# Mutations in a minibinder against the Obg domain

The target is the Obg domain of the GTPase Obg from Leptospira borgpetersenii serovar Hardjo-bovis.

Target sequence: ESFVDEVAIEVFAGHGGAGSVHFRREKYVEFGGPDGGDGGTGGNVIIRPNLSMYTLDKYLSKRKFKAEAGFPGVGDNCSGKKGEDLILFVPLGTQIYDEETGDLLFDFVTDTQEFVVARGGRGGKGNTHFKSSTNQTPRFAQPGEEGEYKFLRLSLKLL

Starting minibinder sequence: MTTYIITVTESEENGRTVYILSYRKADEPESETIYGPFPLEFIAEDLLEKLIKALKSKGDAEIIIKREKQ

All structures and binding effects described here come from computation rather than experiment.

## Ile34 to Phe and Tyr35 to Pro

The starting design is the first template, against which a mutant is compared. In its third strand, Ile34 forms a backbone-to-backbone hydrogen bond with target Val21, while Tyr35 rests against target Gly19, Ser20 and Pro72 and hydrogen-bonds to the Gly73 backbone.

The mutant carrying Ile34 to Phe and Tyr35 to Pro looks, in prediction, like a far worse binder than the template. It cannot be placed reliably on the target. Proline lacks a backbone NH and may distort the pairing strand, although neither mutation is tested alone.

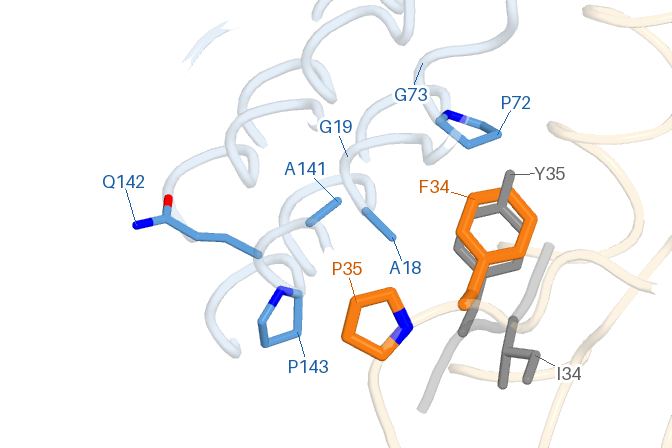
Ile34 to Phe and Tyr35 to Pro (old side chains gray, new orange), with the old binder overlaid on the new pose near target Gly19, Pro72 and Pro143 (blue). These views use one predicted model apiece and draw its polar contacts as dashes; the description keeps to bonds found in a majority of the models.

## Tyr35 to Gln and Lys50 to Asn

Here Tyr35 to Gln removes the ring beside target Pro72. Lys50 to Asn shortens a helix residue that forms a salt bridge with target Glu68 and touches Ala69 and Phe71.

Set against the template, this mutant is a weaker predicted binder. Its pose is too uncertain to assign contacts. Losing either the ring or the lysine's reach could be responsible.

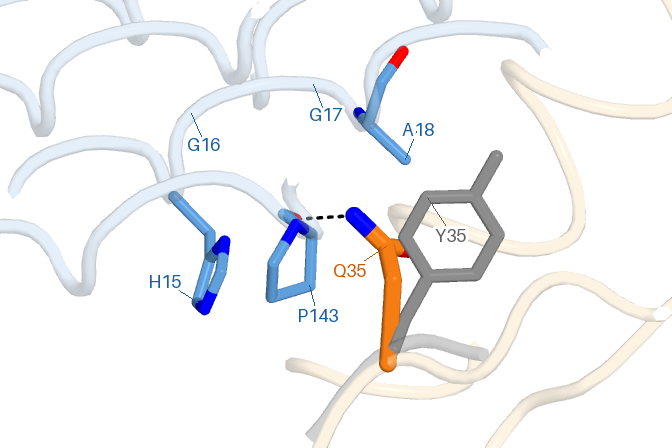
Tyr35 to Gln, with the old binder overlaid on the new pose near target His15, Ala18 and Pro143.

## Tyr35 to His and Leu47 to Gln

Tyr35 to His puts a smaller ring on the strand. Leu47 to Gln makes polar a helix position that lies against target Ala18 and Pro72.

It would seem that the pair leaves predicted affinity higher, and this mutant becomes the template. His35 keeps the hydrogen bond to target Gly73 and contacts Ala18, Ser20 and Pro72. Gln47 touches target Gly17 and Pro72 and hydrogen-bonds to the backbones of Ala18 and Gly70. Binder Lys50 stays against target Glu68 without the salt bridge. Glycine-rich loops leave their backbone accessible, which plausibly suits an amide, though either mutation may contribute.

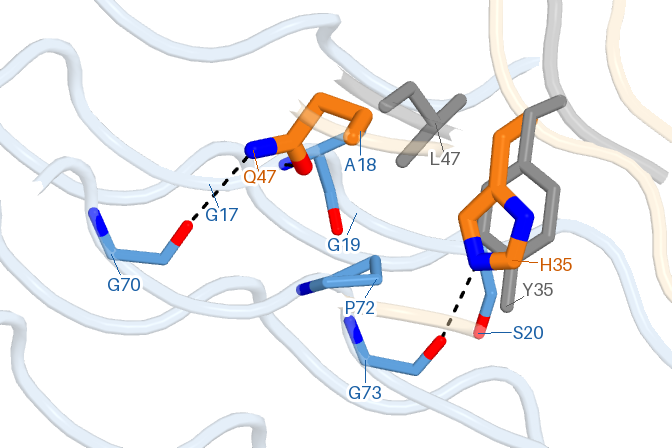
Tyr35 to His and Leu47 to Gln beside target Ala18, Gly70, Pro72 and Gly73.

## Gln47 to Met

Binder Gln47 links the backbones of target Ala18 and Gly70, and methionine offers similar length without the amide.

Under Gln47 to Met, modelled binding is worse. Met47 still touches target Gly17 and Pro72, but the hydrogen bonds disappear. The returning salt bridge from binder Lys50 to target Glu68 does not compensate, suggesting that polar recognition matters more here than filling space.

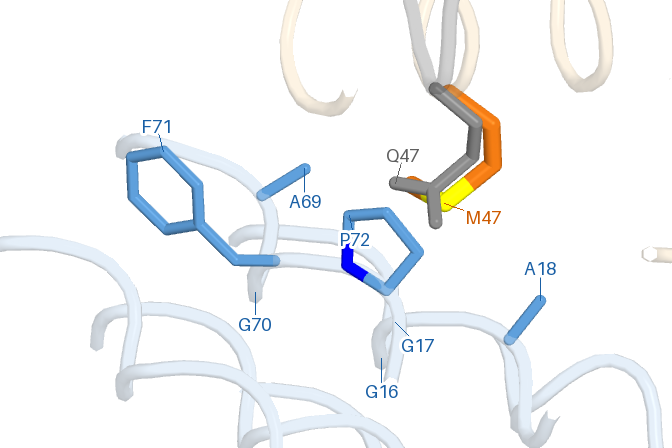
Gln47 to Met among target Gly17, Ala18, Gly70 and Pro72.

## Thr33 to Met and Leu51 to Val

Thr33 to Met lengthens a strand residue lying against target His22, and Leu51 to Val shortens a helix residue that grazes target Pro72 and Val74.

For this mutant, the interface is predicted to bind worse. Met33 reaches target Val74 as well as His22, but binder Ser31 loses its hydrogen bond to His22, and that of binder His35 shifts from target Gly73 to Gly19. The disturbed hydrogen bonding may explain the decline, which cannot be assigned to one mutation.

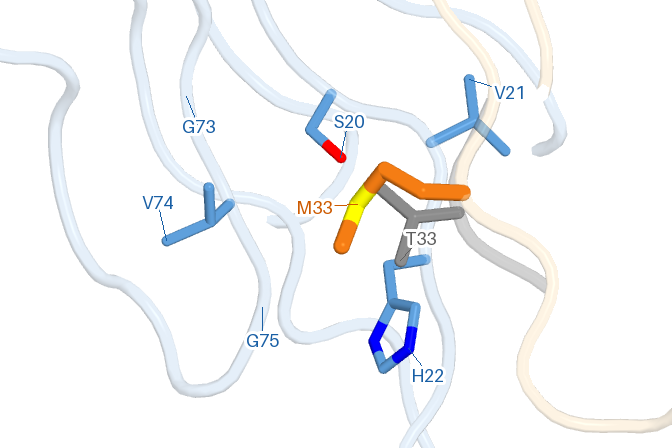
Thr33 to Met near target His22 and Val74.

## Gly36 to Leu

Binder Gly36, in the loop after the third strand, makes only marginal contact with target Ala141.

The Gly36 to Leu mutant looks like a worse binder than the template in the calculation. Leu36 meets target Ala141, Gln142 and Pro143, but binder His35 loses contact with target Ala18 and Ser20, and binder Ser31 no longer bonds to target His22. The added bulk probably shifts the strand in its seat.

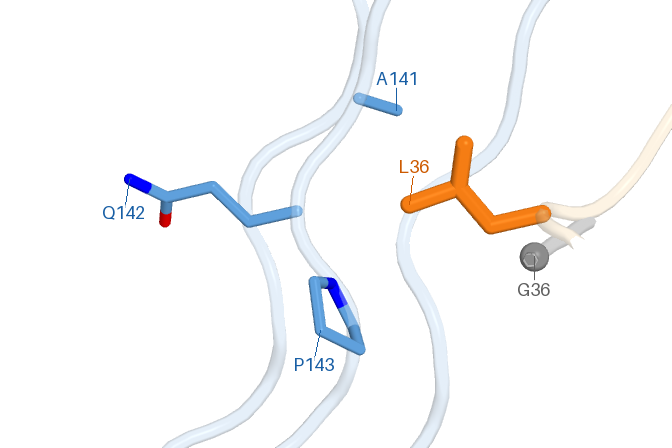
Gly36 to Leu beside target Ala141, Gln142 and Pro143.

## Ser31 to Asp

Ser31, in a binder loop, hydrogen-bonds to target His22. Ser31 to Asp adds a negative charge there.

Compared with the template, the mutant is expected to be a stronger binder, and it is carried forward. Asp31 keeps the hydrogen bond and also contacts target Arg25. A short carboxylate likely suits this site by accepting a bond from histidine while lying near a positive charge.

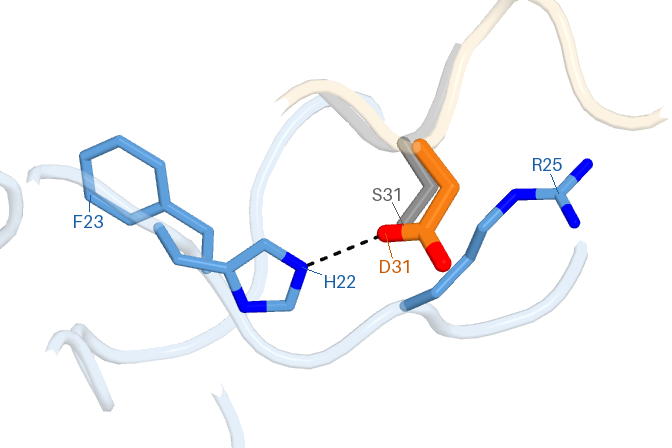
Ser31 to Asp near target His22, Phe23 and Arg25.

## Glu12 to Thr and Leu40 to Thr

Glu12 to Thr alters the binder's first strand, and Leu40 to Thr a loop. Neither original residue contacts the target consistently.

These mutations would seem to leave computed affinity slightly higher, and both enter the template. The threonines make no lasting target contact either, so the interface does not explain the small gain.

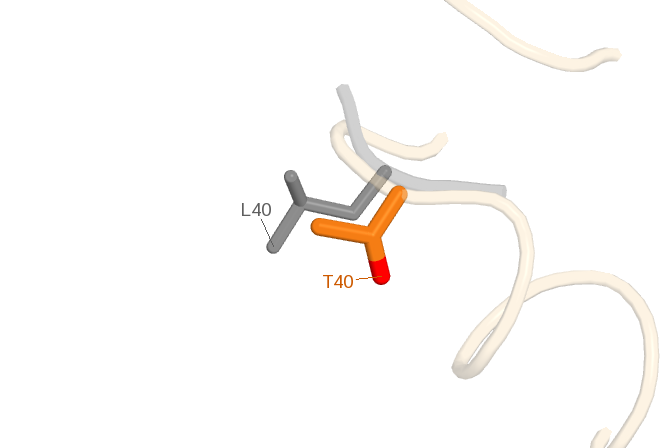
Leu40 to Thr, with no target residue close enough to draw.

## Glu30 to Tyr and Lys53 to Met

Glu30 to Tyr changes a loop residue whose backbone hydrogen-bonds to target Arg25. Lys53 to Met changes a helix residue that pairs with target Glu68 and leans on Phe71.

Under these mutations, predicted binding is essentially unaffected, and the template stays. Tyr30 retains the backbone bond, and Met53 keeps the Phe71 contact without the salt bridge. That bridge appears dispensable, unless the mutations offset each other.

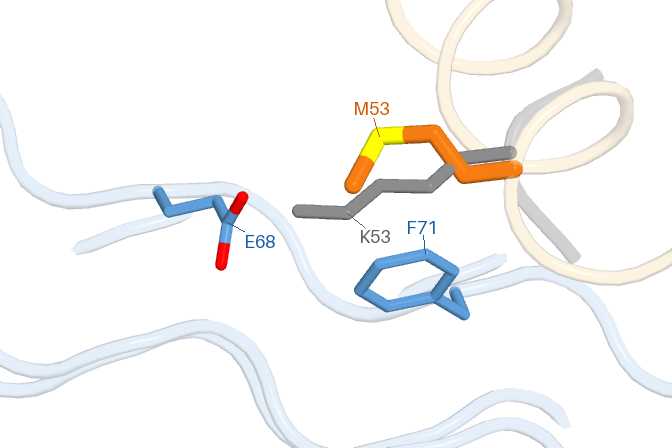
Lys53 to Met beside target Glu68 and Phe71.

## Asp31 to Glu

In the current template, Asp31 hydrogen-bonds to target His22 and forms a salt bridge with Arg25. Asp31 to Glu extends the side chain by a methylene.

For this mutant, the modelled interface binds far worse. Yet Glu31 retains the same interactions. Elsewhere, binder Glu28 gains a salt bridge to target Arg25, binder Lys50 and Lys53 lose theirs to target Glu68, and binder Leu51 leaves target Pro72. Accommodating the longer acid may displace the helix, though the contacts hardly explain so large a loss.

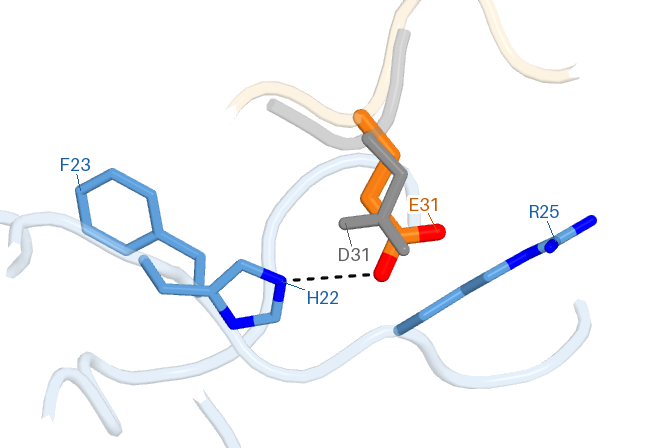
Asp31 to Glu near target His22, Phe23 and Arg25.

## Glu62 to Lys

Glu62 to Lys reverses a charge on the binder's fourth strand, at a position without persistent target contact.

In prediction, the mutant looks like neither a better nor a worse binder than the template, which is retained. Lys62 likewise finds no partner. The salt bridge from binder Lys50 to target Glu68 disappears at no evident cost.

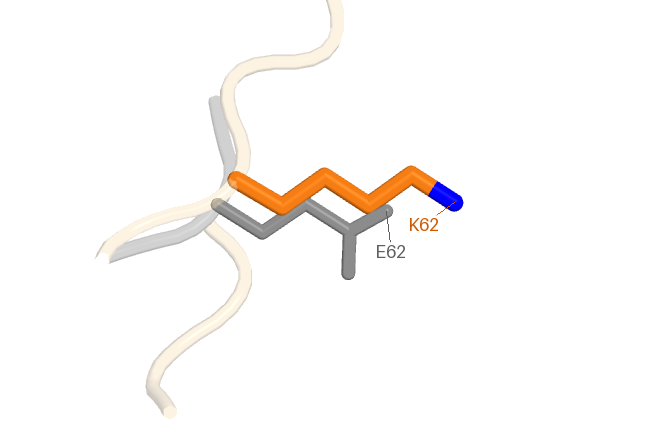
Glu62 to Lys, with no target residue near enough to show.

## Lys58 to Phe

Lys58, on the binder helix, only brushes target Val74. Lys58 to Phe exchanges its flexible, charged chain for an aromatic ring.

Set against the template, this mutant is computed to be a weaker binder. Phe58 also just skims Val74, while binder Lys50 and Lys53 lose their salt bridges to target Glu68. The ring seems to gain little burial, but the cause of the decline is unclear.

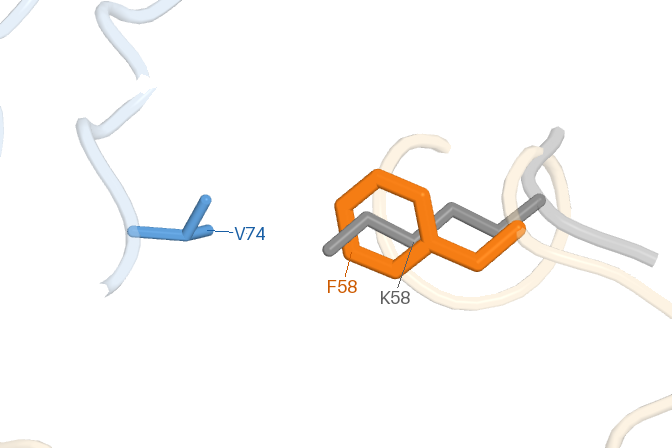
Lys58 to Phe near target Val74.

## Lys50 to Ala

Binder Lys50 lies along target Glu68, Ala69 and Phe71, pairing its charge with Glu68.

It would seem that Lys50 to Ala leaves predicted affinity lower. Ala50 reaches only Phe71. New salt bridges, from binder Glu30 to target Arg25 and binder Asp46 to target Lys66, do not make up the difference. The position probably needs length to span this surface, consistent with the earlier mutant containing Asn50.

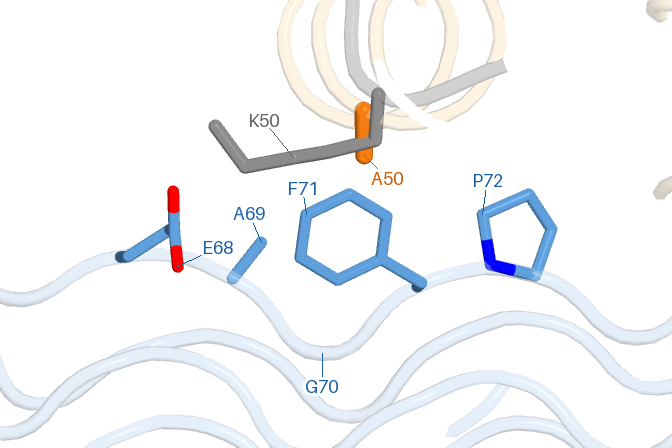
Lys50 to Ala beside target Glu68, Ala69 and Phe71.

## Ile43 to Met

Ile43, a branched residue on the binder helix, sits against target His15.

Under Ile43 to Met, binding is expected to be worse. Met43 makes only glancing contact with target His15, Pro143 and Gly144. Binder Asp46 and Gln47 now meet His15, and binder Lys53 loses its bridge to target Glu68. Compact isoleucine may support the histidine better than a flexible chain does.

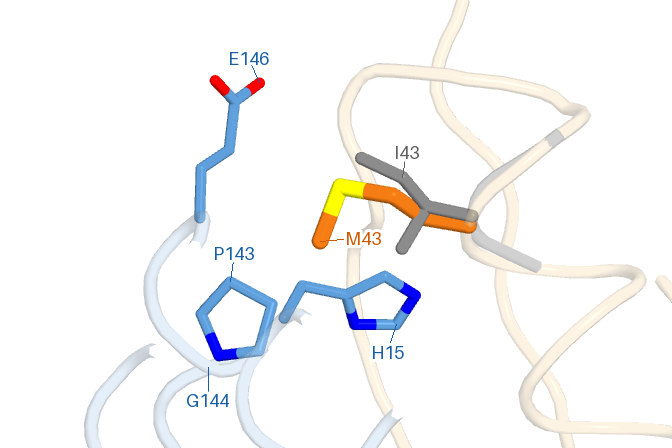
Ile43 to Met near target His15, Pro143 and Gly144.

## Ala54 to Val

Ala54, on the binder helix, lies just within reach of target Phe71.

For the Ala54 to Val mutant, the predicted interface binds better, and it becomes the template. Val54 lightly touches both Phe71 and Val74 of the target. Meanwhile, binder Lys50 and Lys53 lose their bridges to target Glu68, and binder Leu51 its contact with target Pro72. Extra nonpolar coverage may help, though such light contacts are an incomplete explanation.

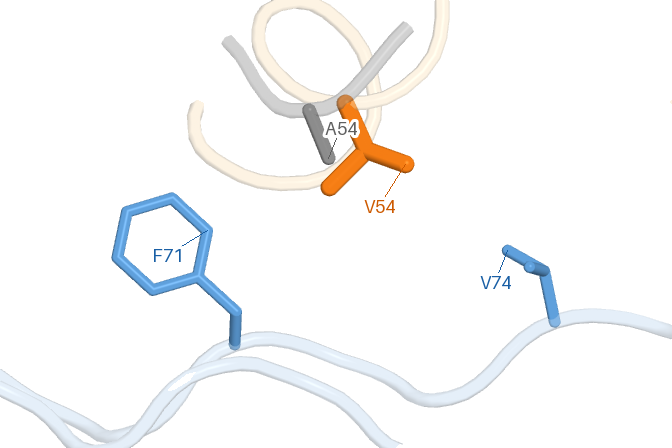
Ala54 to Val near target Phe71 and Val74.

## Lys50 to Gln

Binder Lys50 now lies along target Glu68, Ala69, Gly70 and Phe71 without a salt bridge. Lys50 to Gln substitutes a neutral amide.

Relative to the template, the mutant is a stronger predicted binder, and it is kept. Gln50 contacts target Glu68 and Phe71 and hydrogen-bonds to the Ala69 backbone. Salt bridges join binder Asp46 to target Lys66 and binder Lys53 to target Glu68, and binder Leu51 regains target Pro72. Glutamine plausibly offers reach that alanine and asparagine lack, with an end suited to exposed backbone.

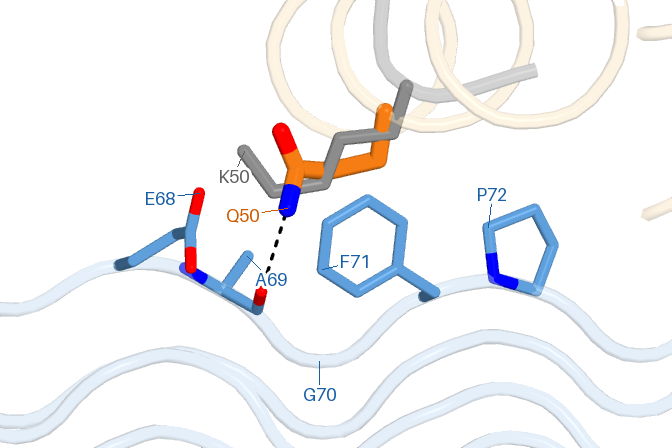
Lys50 to Gln beside target Glu68, Ala69 and Phe71.

## The resulting design

The best design combines Glu12 to Thr, Ser31 to Asp, Tyr35 to His, Leu40 to Thr, Leu47 to Gln, Lys50 to Gln and Ala54 to Val. It is predicted to bind far better than the starting design, with a confidently modelled interface.

Final sequence: MTTYIITVTESTENGRTVYILSYRKADEPEDETIHGPFPTEFIAEDQLEQLIKVLKSKGDAEIIIKREKQ

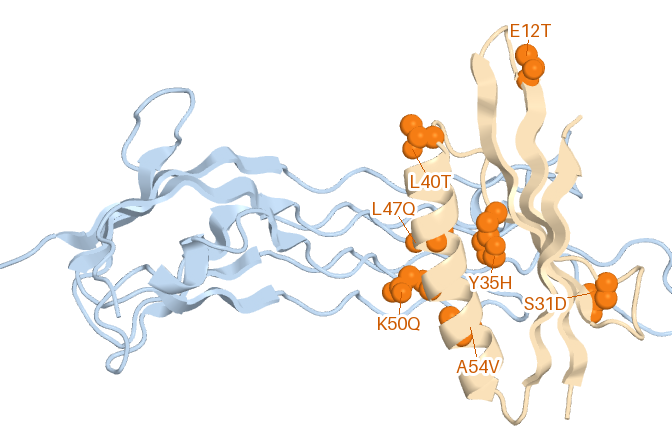
The whole final complex, with the target pale blue, the binder pale orange and side chains that differ from the start as orange spheres.

## What this target asks of a binder

The predictions favor a strand and a helix that both engage the backbone of the target's loops. On the strand, binder Ile34 pairs with target Val21, and a hydrogen-bonding ring at position 35 meets target Pro72 and Gly73. On the helix, glutamines at 47 and 50 bond to the backbones of target Ala18, Gly70 and Ala69.

Around this core, they favor a short acid at binder position 31, facing target His22 and Arg25, and compact branched side chains at 43 and 54, against target His15 and Phe71 respectively. Salt bridges to target Glu68 are a poor guide, since they vanish in both better and worse mutants.

The predictions disfavor lengthening the acid at 31, methionine at 43 or 47, truncation at 50, leucine in place of Gly36, and phenylalanine at 58. Proline or glutamine at 35, Phe34, Met33 and Val51 are also suspect, though each appears only in a double mutant. On this surface, an added contact seems useful mainly when it leaves the existing hydrogen bonds in place.